Minibinder variants against a Paenibacillus response regulator

The target was a response regulator from Paenibacillus, possibly a single domain of it.

Target sequence: MEAGIHREFPTMSKKINENINVALVDRDSEWCCRFAKLLETETDIHLINTSATKEEAVRASLQLDVDVVVVNATLQPSGCDGLDATKDILAKKDVPVITVASSADPEVIVEAITVGAVNFISKADM

Starting binder: QKYPLSEEDRKLLEKNREKYYDKFKKYLEENKEEGEGLTKEEYLKIILNLAGKPHYRKWFRVFKAMIKKFFEEELQ

All structures and binding effects here were computed, and none was tested by experiment.

Provided lysine 23 to glutamate, isoleucine 46 to arginine, phenylalanine 63 to tyrosine and lysine 69 to proline were present, the binder's predicted grip stayed about the same. Glu23 still lay against target Pro106 and Tyr63 against target Asn119 and Ile121, like the residues they replaced. Arg46 gave up a faint contact with target Ile113, while Pro69 grazed target Met126. The starting binder remained the template, the best design so far.

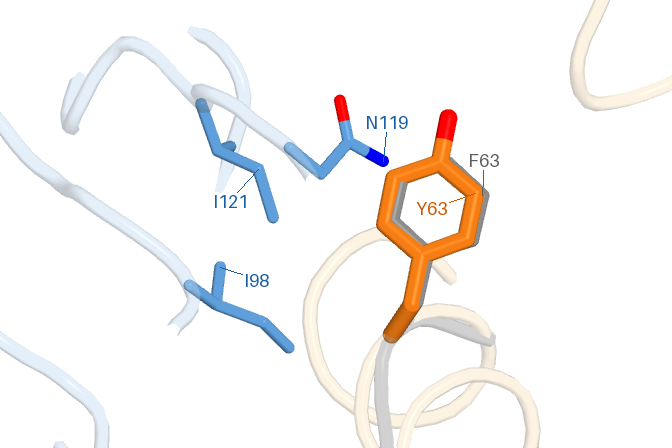
Phenylalanine 63 to tyrosine near target Ile98, Asn119 and Ile121, with the old side chain gray, the new one orange and target residues blue. Here and below, any dashes link polar atoms that lie close in one sampled model; the text counts only contacts that most of the models share.

Introduced into the template, phenylalanine 24 to leucine, tyrosine 27 to leucine, lysine 58 to glycine and arginine 61 to phenylalanine produced a large predicted loss in binding. No reliable complex emerged. The aromatic pair had covered the target around Val110, while Lys58 had formed a salt bridge with target Asp67, and Arg61 with target Glu42 and Asp44. Removing both packing and charge pairing was probably too much, though no single replacement could be blamed.

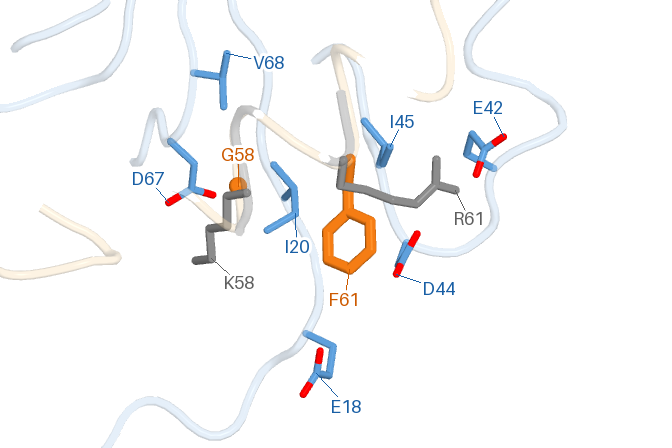
Arginine 61 to phenylalanine and lysine 58 to glycine, with target Ile20, Glu42, Asp44, Ile45 and Asp67.

When asparagine 16 to tyrosine, lysine 25 to glutamate and leucine 50 to arginine were introduced, the prediction was tighter binding. In helix 1, Asn16 had made no lasting contact, whereas Tyr16 packed against target Ile121 and Asp125 and hydrogen-bonded to Asp125 and the Ser122 backbone. In helix 2, Arg50 kept the leucine's contact with target Val118, added Ile113 and Gly116, and hydrogen-bonded to the backbone of Ile113 and Ala117. Glu25 stayed out of contact. Either new anchor could have supplied the gain, and this mutant became the template.

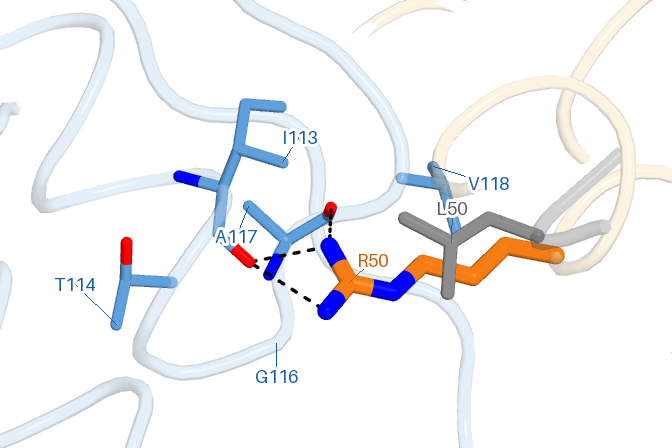
Leucine 50 to arginine beside target Ile113, Gly116, Ala117 and Val118.

For tryptophan 59 to leucine, arginine 61 to asparagine, alanine 65 to valine and methionine 66 to tyrosine, the computed change in binding was a steep decrease. The model could not place this mutant with confidence. All these positions lay on the contact face of helix 3, where Trp59 had covered target Val68, Pro96 and Val118, and Met66 had reached among target Phe35, Val70 and Ile98. Disturbed packing there and the loss of Arg61's salt bridges were both plausible causes.

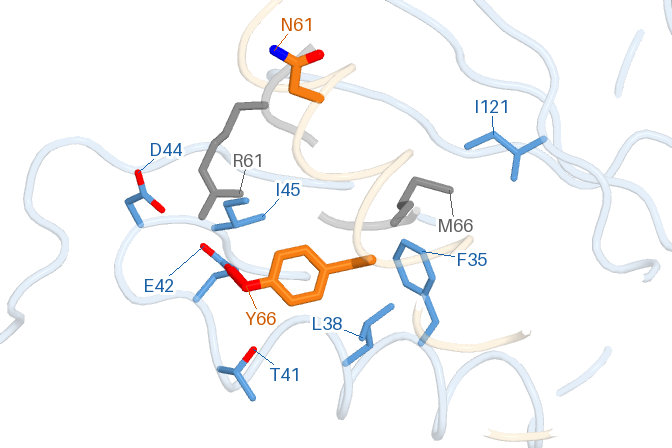
Methionine 66 to tyrosine and arginine 61 to asparagine, with target Phe35, Leu38, Glu42, Asp44 and Ile121.

The predicted consequence of phenylalanine 70 to isoleucine was strengthened binding. Phe70, in helix 3, had no stable partner, but Ile70 rested against target Asp125, and binder Arg50 also gained packing with target Ala117. The smaller, branched side chain may have fitted this edge of the interface more easily. The replacement was carried into the template.

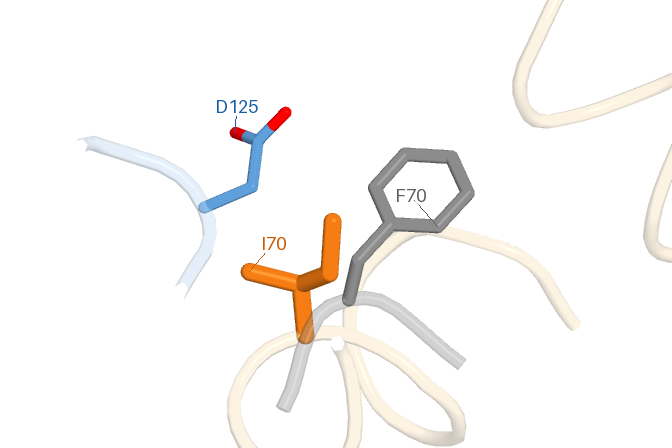
Phenylalanine 70 to isoleucine next to target Asp125.

For the binder carrying glutamate 73 to lysine, predicted association was disfavored relative to the template. Neither side chain touched the target. A salt bridge between binder Lys58 and target Glu18 disappeared, but local contacts did not explain the result.

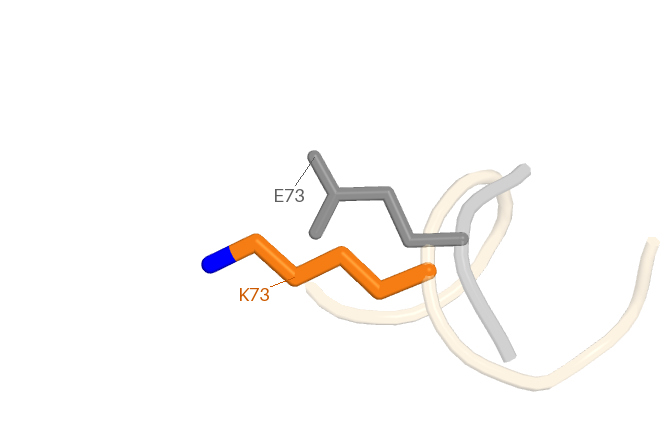
Glutamate 73 to lysine, with no target residue near enough to draw.

With lysine 23 to proline present, the binder's hold was expected to loosen. Lys23 had only brushed target Ala104 and Pro106, and Pro23 lost even that. Since glutamate had been tolerated here in an earlier mutant, the likelier problem was proline itself, which lacks the backbone NH needed within a helix.

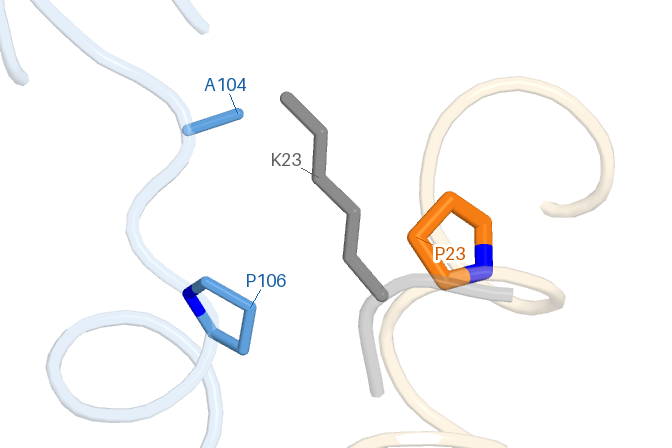
Lysine 23 to proline near target Ala104 and Pro106.

Placed in the template, methionine 66 to phenylalanine produced a loss in modeled binding. The ring kept target Phe35, Ile121 and Met126, but exchanged Val70 and Ile98 for Leu38 and Leu39. Binder Val62 also lost target Val22. Flexible methionine apparently reached a part of this hydrophobic pocket that a rigid ring could not, which also fitted the earlier result with tyrosine.

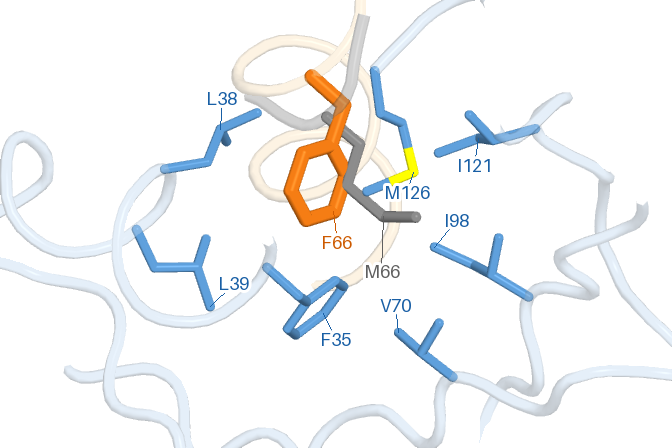
Methionine 66 to phenylalanine among target Phe35, Leu38, Leu39, Val70, Ile98, Ile121 and Met126.

On introducing glutamate 8 to leucine, tyrosine 56 to glutamate, lysine 64 to glycine and alanine 65 to leucine, we saw looser predicted binding. Leu65 added target Leu38 and Leu39 to the alanine's contact with Glu42, and the other replaced positions made no steady contact before or after. However, binder Tyr16 traded its hydrogen bonds to target Ser122 and Asp125 for a bond to the Phe120 backbone. That rearrangement, or glycine destabilizing helix 3, may have outweighed the added packing.

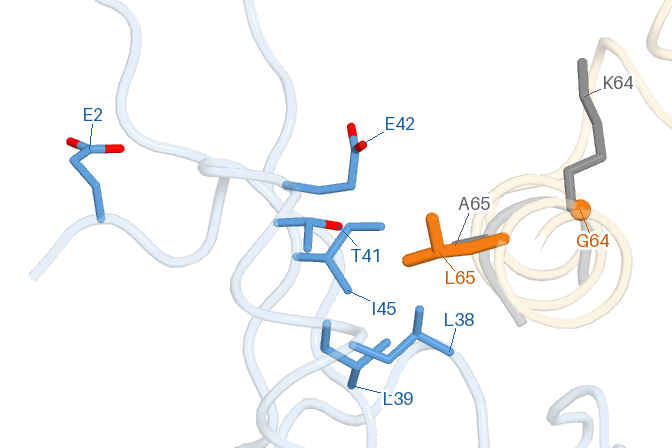
Alanine 65 to leucine and lysine 64 to glycine, with target Leu38, Leu39, Glu42 and Ile45.

The computed change in binding for lysine 68 to methionine was a decrease. Lys68, in helix 3, had formed a salt bridge with target Glu42, whereas neutral methionine found no partner. The bridge from binder Lys58 to target Glu18 went too. The acidic patch around Glu42 seemed to favor a positive charge opposite it.

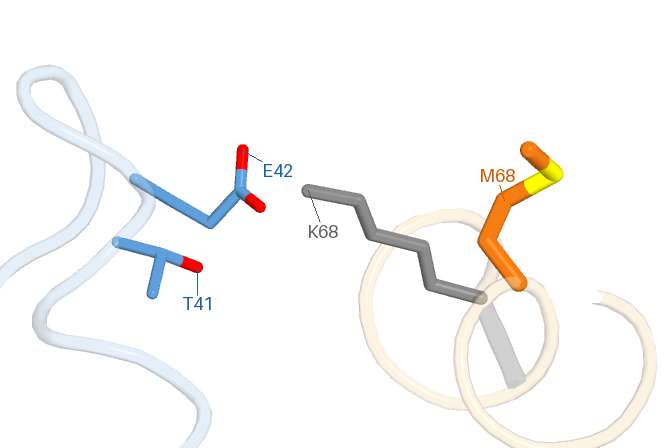
Lysine 68 to methionine near target Thr41 and Glu42.

The expected consequence of serine 6 to glutamine, lysine 19 to leucine, arginine 50 to lysine and phenylalanine 63 to lysine was weakened binding. The binder shifted on the target. Leu19 left the salt bridge with target Asp125 for packing against Pro106 and Val110, and binder Tyr16 lost its hydrogen bonds. Lys63 kept the phenylalanine's neighbors, and Gln6 touched nothing. Lys50 retained none of the arginine's contacts, suggesting that charge alone could not replace a guanidinium group, though the shift confounded the comparison.

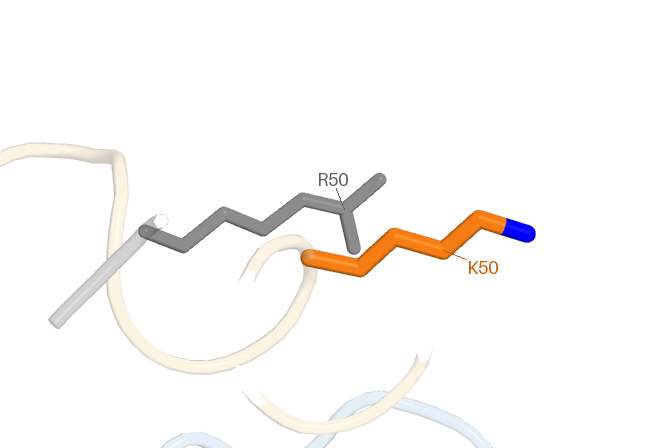
Arginine 50 to lysine, with the old binder laid onto the new pose and no target residue near enough to draw.

For the mutant carrying tyrosine 16 to phenylalanine, phenylalanine 24 to histidine, isoleucine 46 to valine and valine 62 to methionine, association was predicted to be less favorable than for the template. Lacking a hydroxyl, Phe16 kept target Ile121 but made no hydrogen bonds, and binder Lys19 lost its bridge to target Asp125. His24 exchanged target Val110 for Ala104, Val46 stayed on target Ile113, and Met62 additionally reached target Phe35 and Leu39. The extra packing apparently did not repay the polar losses.

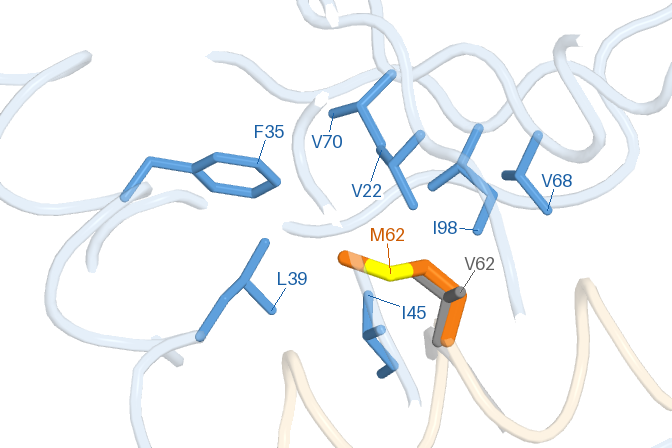
Valine 62 to methionine among target Val22, Phe35, Leu39, Ile45, Val68 and Ile98.

Provided lysine 2 to glutamate, tyrosine 20 to histidine, lysine 64 to arginine and lysine 68 to glutamate were present, the modeled hold loosened. The shorter His20 kept target Ala104 but lost Ser122 and the hydrogen bond to Asp125. Glu68 put a like charge opposite target Glu42 and, as methionine had, forfeited the salt bridge. Glu2 made no contact and Arg64 only grazed target Lys14, leaving positions 20 and 68 as the likelier causes.

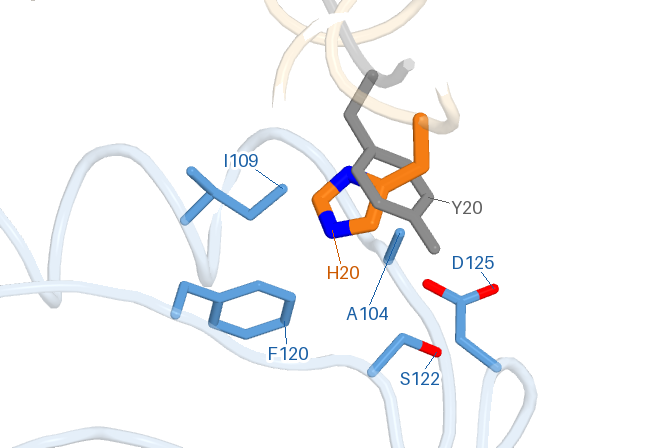
Tyrosine 20 to histidine near target Ala104, Ile109, Phe120, Ser122 and Asp125.

Introduced into the template, proline 4 to asparagine produced little net change in predicted binding. Neither residue at this N-terminal loop position engaged the target. Binder His55 lost a hydrogen bond to the backbone of target Asp94, at little apparent cost. The template was left as it was.

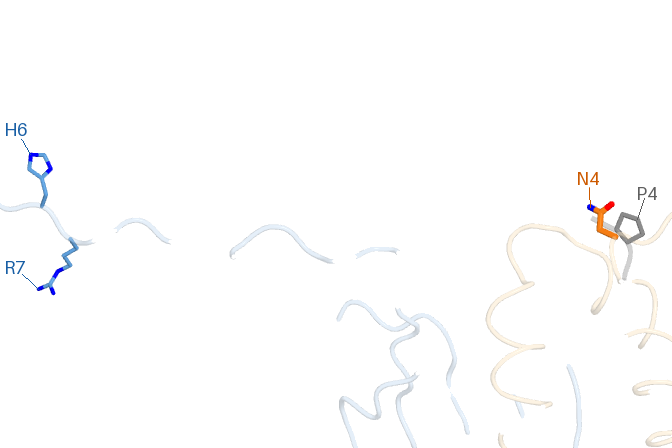
Proline 4 to asparagine, with target His6 and Arg7.

When serine 6 to glutamine, tyrosine 27 to tryptophan, arginine 50 to alanine and methionine 66 to phenylalanine were introduced, the model showed looser binding. Trp27 kept target Val110 but lost Pro106 and Glu107, and Ala50 made none of the arginine's contacts. Phe66 again missed target Val70 and Ile98, while Gln6 remained uninvolved. Since Phe66 had been unfavorable alone, the cost of the others was uncertain.

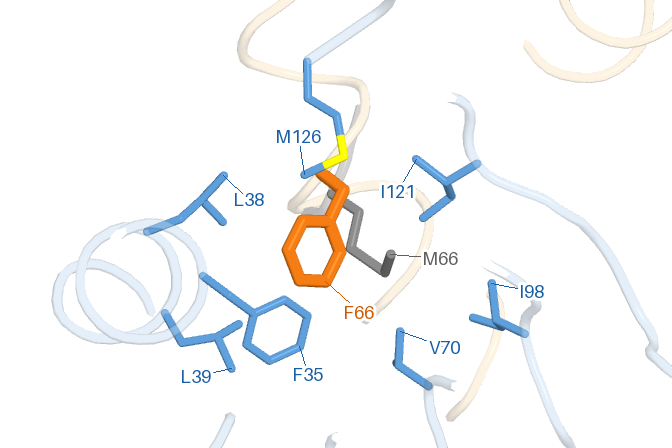
Methionine 66 to phenylalanine, with target Phe35, Leu38, Val70, Ile98, Ile121 and Met126.

For leucine 13 to proline, the predicted change in binding was a decrease. Both residues made only glancing contact with target Asn119, yet the binder moved on the target. As at position 23, proline probably distorted helix 1, which carried Tyr16, Lys19 and Tyr20.

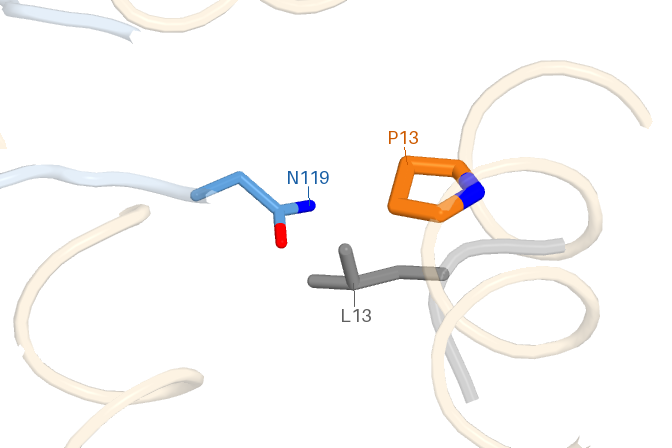
Leucine 13 to proline near target Asn119.

The computed consequence of arginine 17 to tyrosine, tyrosine 43 to isoleucine, alanine 51 to threonine and tryptophan 59 to histidine was strengthened binding. Where Arg17 had lacked a partner, Tyr17 hydrogen-bonded to target Asn119 and the Phe120 backbone. His59 kept the tryptophan's packing on target Val68, Pro96 and Val118, added Ile98, and also hydrogen-bonded to Asn119. Ile43 touched target Ile113 more lightly than the tyrosine had, and Thr51 brushed target Val118. Binder Lys53 and Tyr56 newly engaged target Asp94. The polar contacts around Asn119 and Asp94 plausibly drove the gain, though no replacement was isolated, and all were kept.

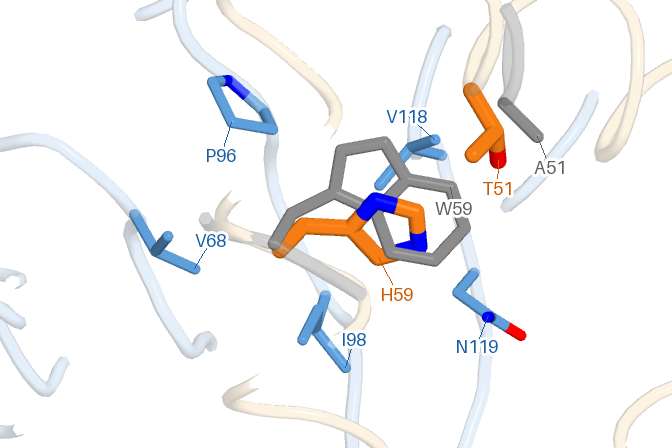
Tryptophan 59 to histidine and alanine 51 to threonine, with target Val68, Pro96, Ile98, Val118 and Asn119.

This mutant was the best overall, with a confidently modeled interface and far better predicted binding than the starting binder. It carried Tyr16, Tyr17, Glu25, Ile43, Arg50, Thr51, His59 and Ile70.

Final binder: QKYPLSEEDRKLLEKYYEKYYDKFEKYLEENKEEGEGLTKEEILKIILNRTGKPHYRKHFRVFKAMIKKIFEEELQ

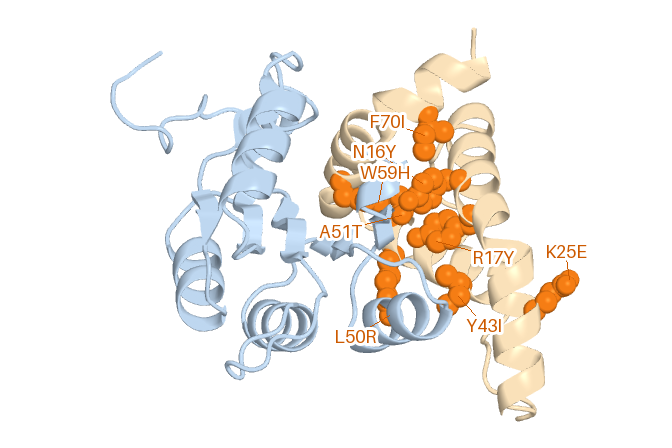
The final complex, with the target pale blue, the binder pale orange and side chains that differ from the start as orange spheres.

The predictions favored a hydrophobic center on helix 3, with binder Val62, Phe63 and a flexible Met66 covering target Val22, Phe35, Val68, Val70 and Ile121, and the compact Ile70 at the edge. Beside it, they favored positive side chains at binder positions 58, 61 and 68, facing target Asp67, Asp44 and Glu42. They also favored residues able both to pack and to hydrogen-bond, namely binder Tyr16 and Tyr20 at target Asp125, His59 alongside Tyr17 at target Asn119, and Arg50 along the target backbone at Ile113 and Ala117. Binder Phe24 and Tyr27 covered the surface around target Pro106, while Lys53, His55 and Tyr56 surrounded target Asp94. Many of these preferences rested on combined replacements. The clearest things to avoid were proline within helix 1, an aromatic ring at position 66 and loss of the positive charge at position 68. Larger side chains at positions 62 and 65 added contacts, but the mutants carrying them lost polar anchors and were predicted to bind less well.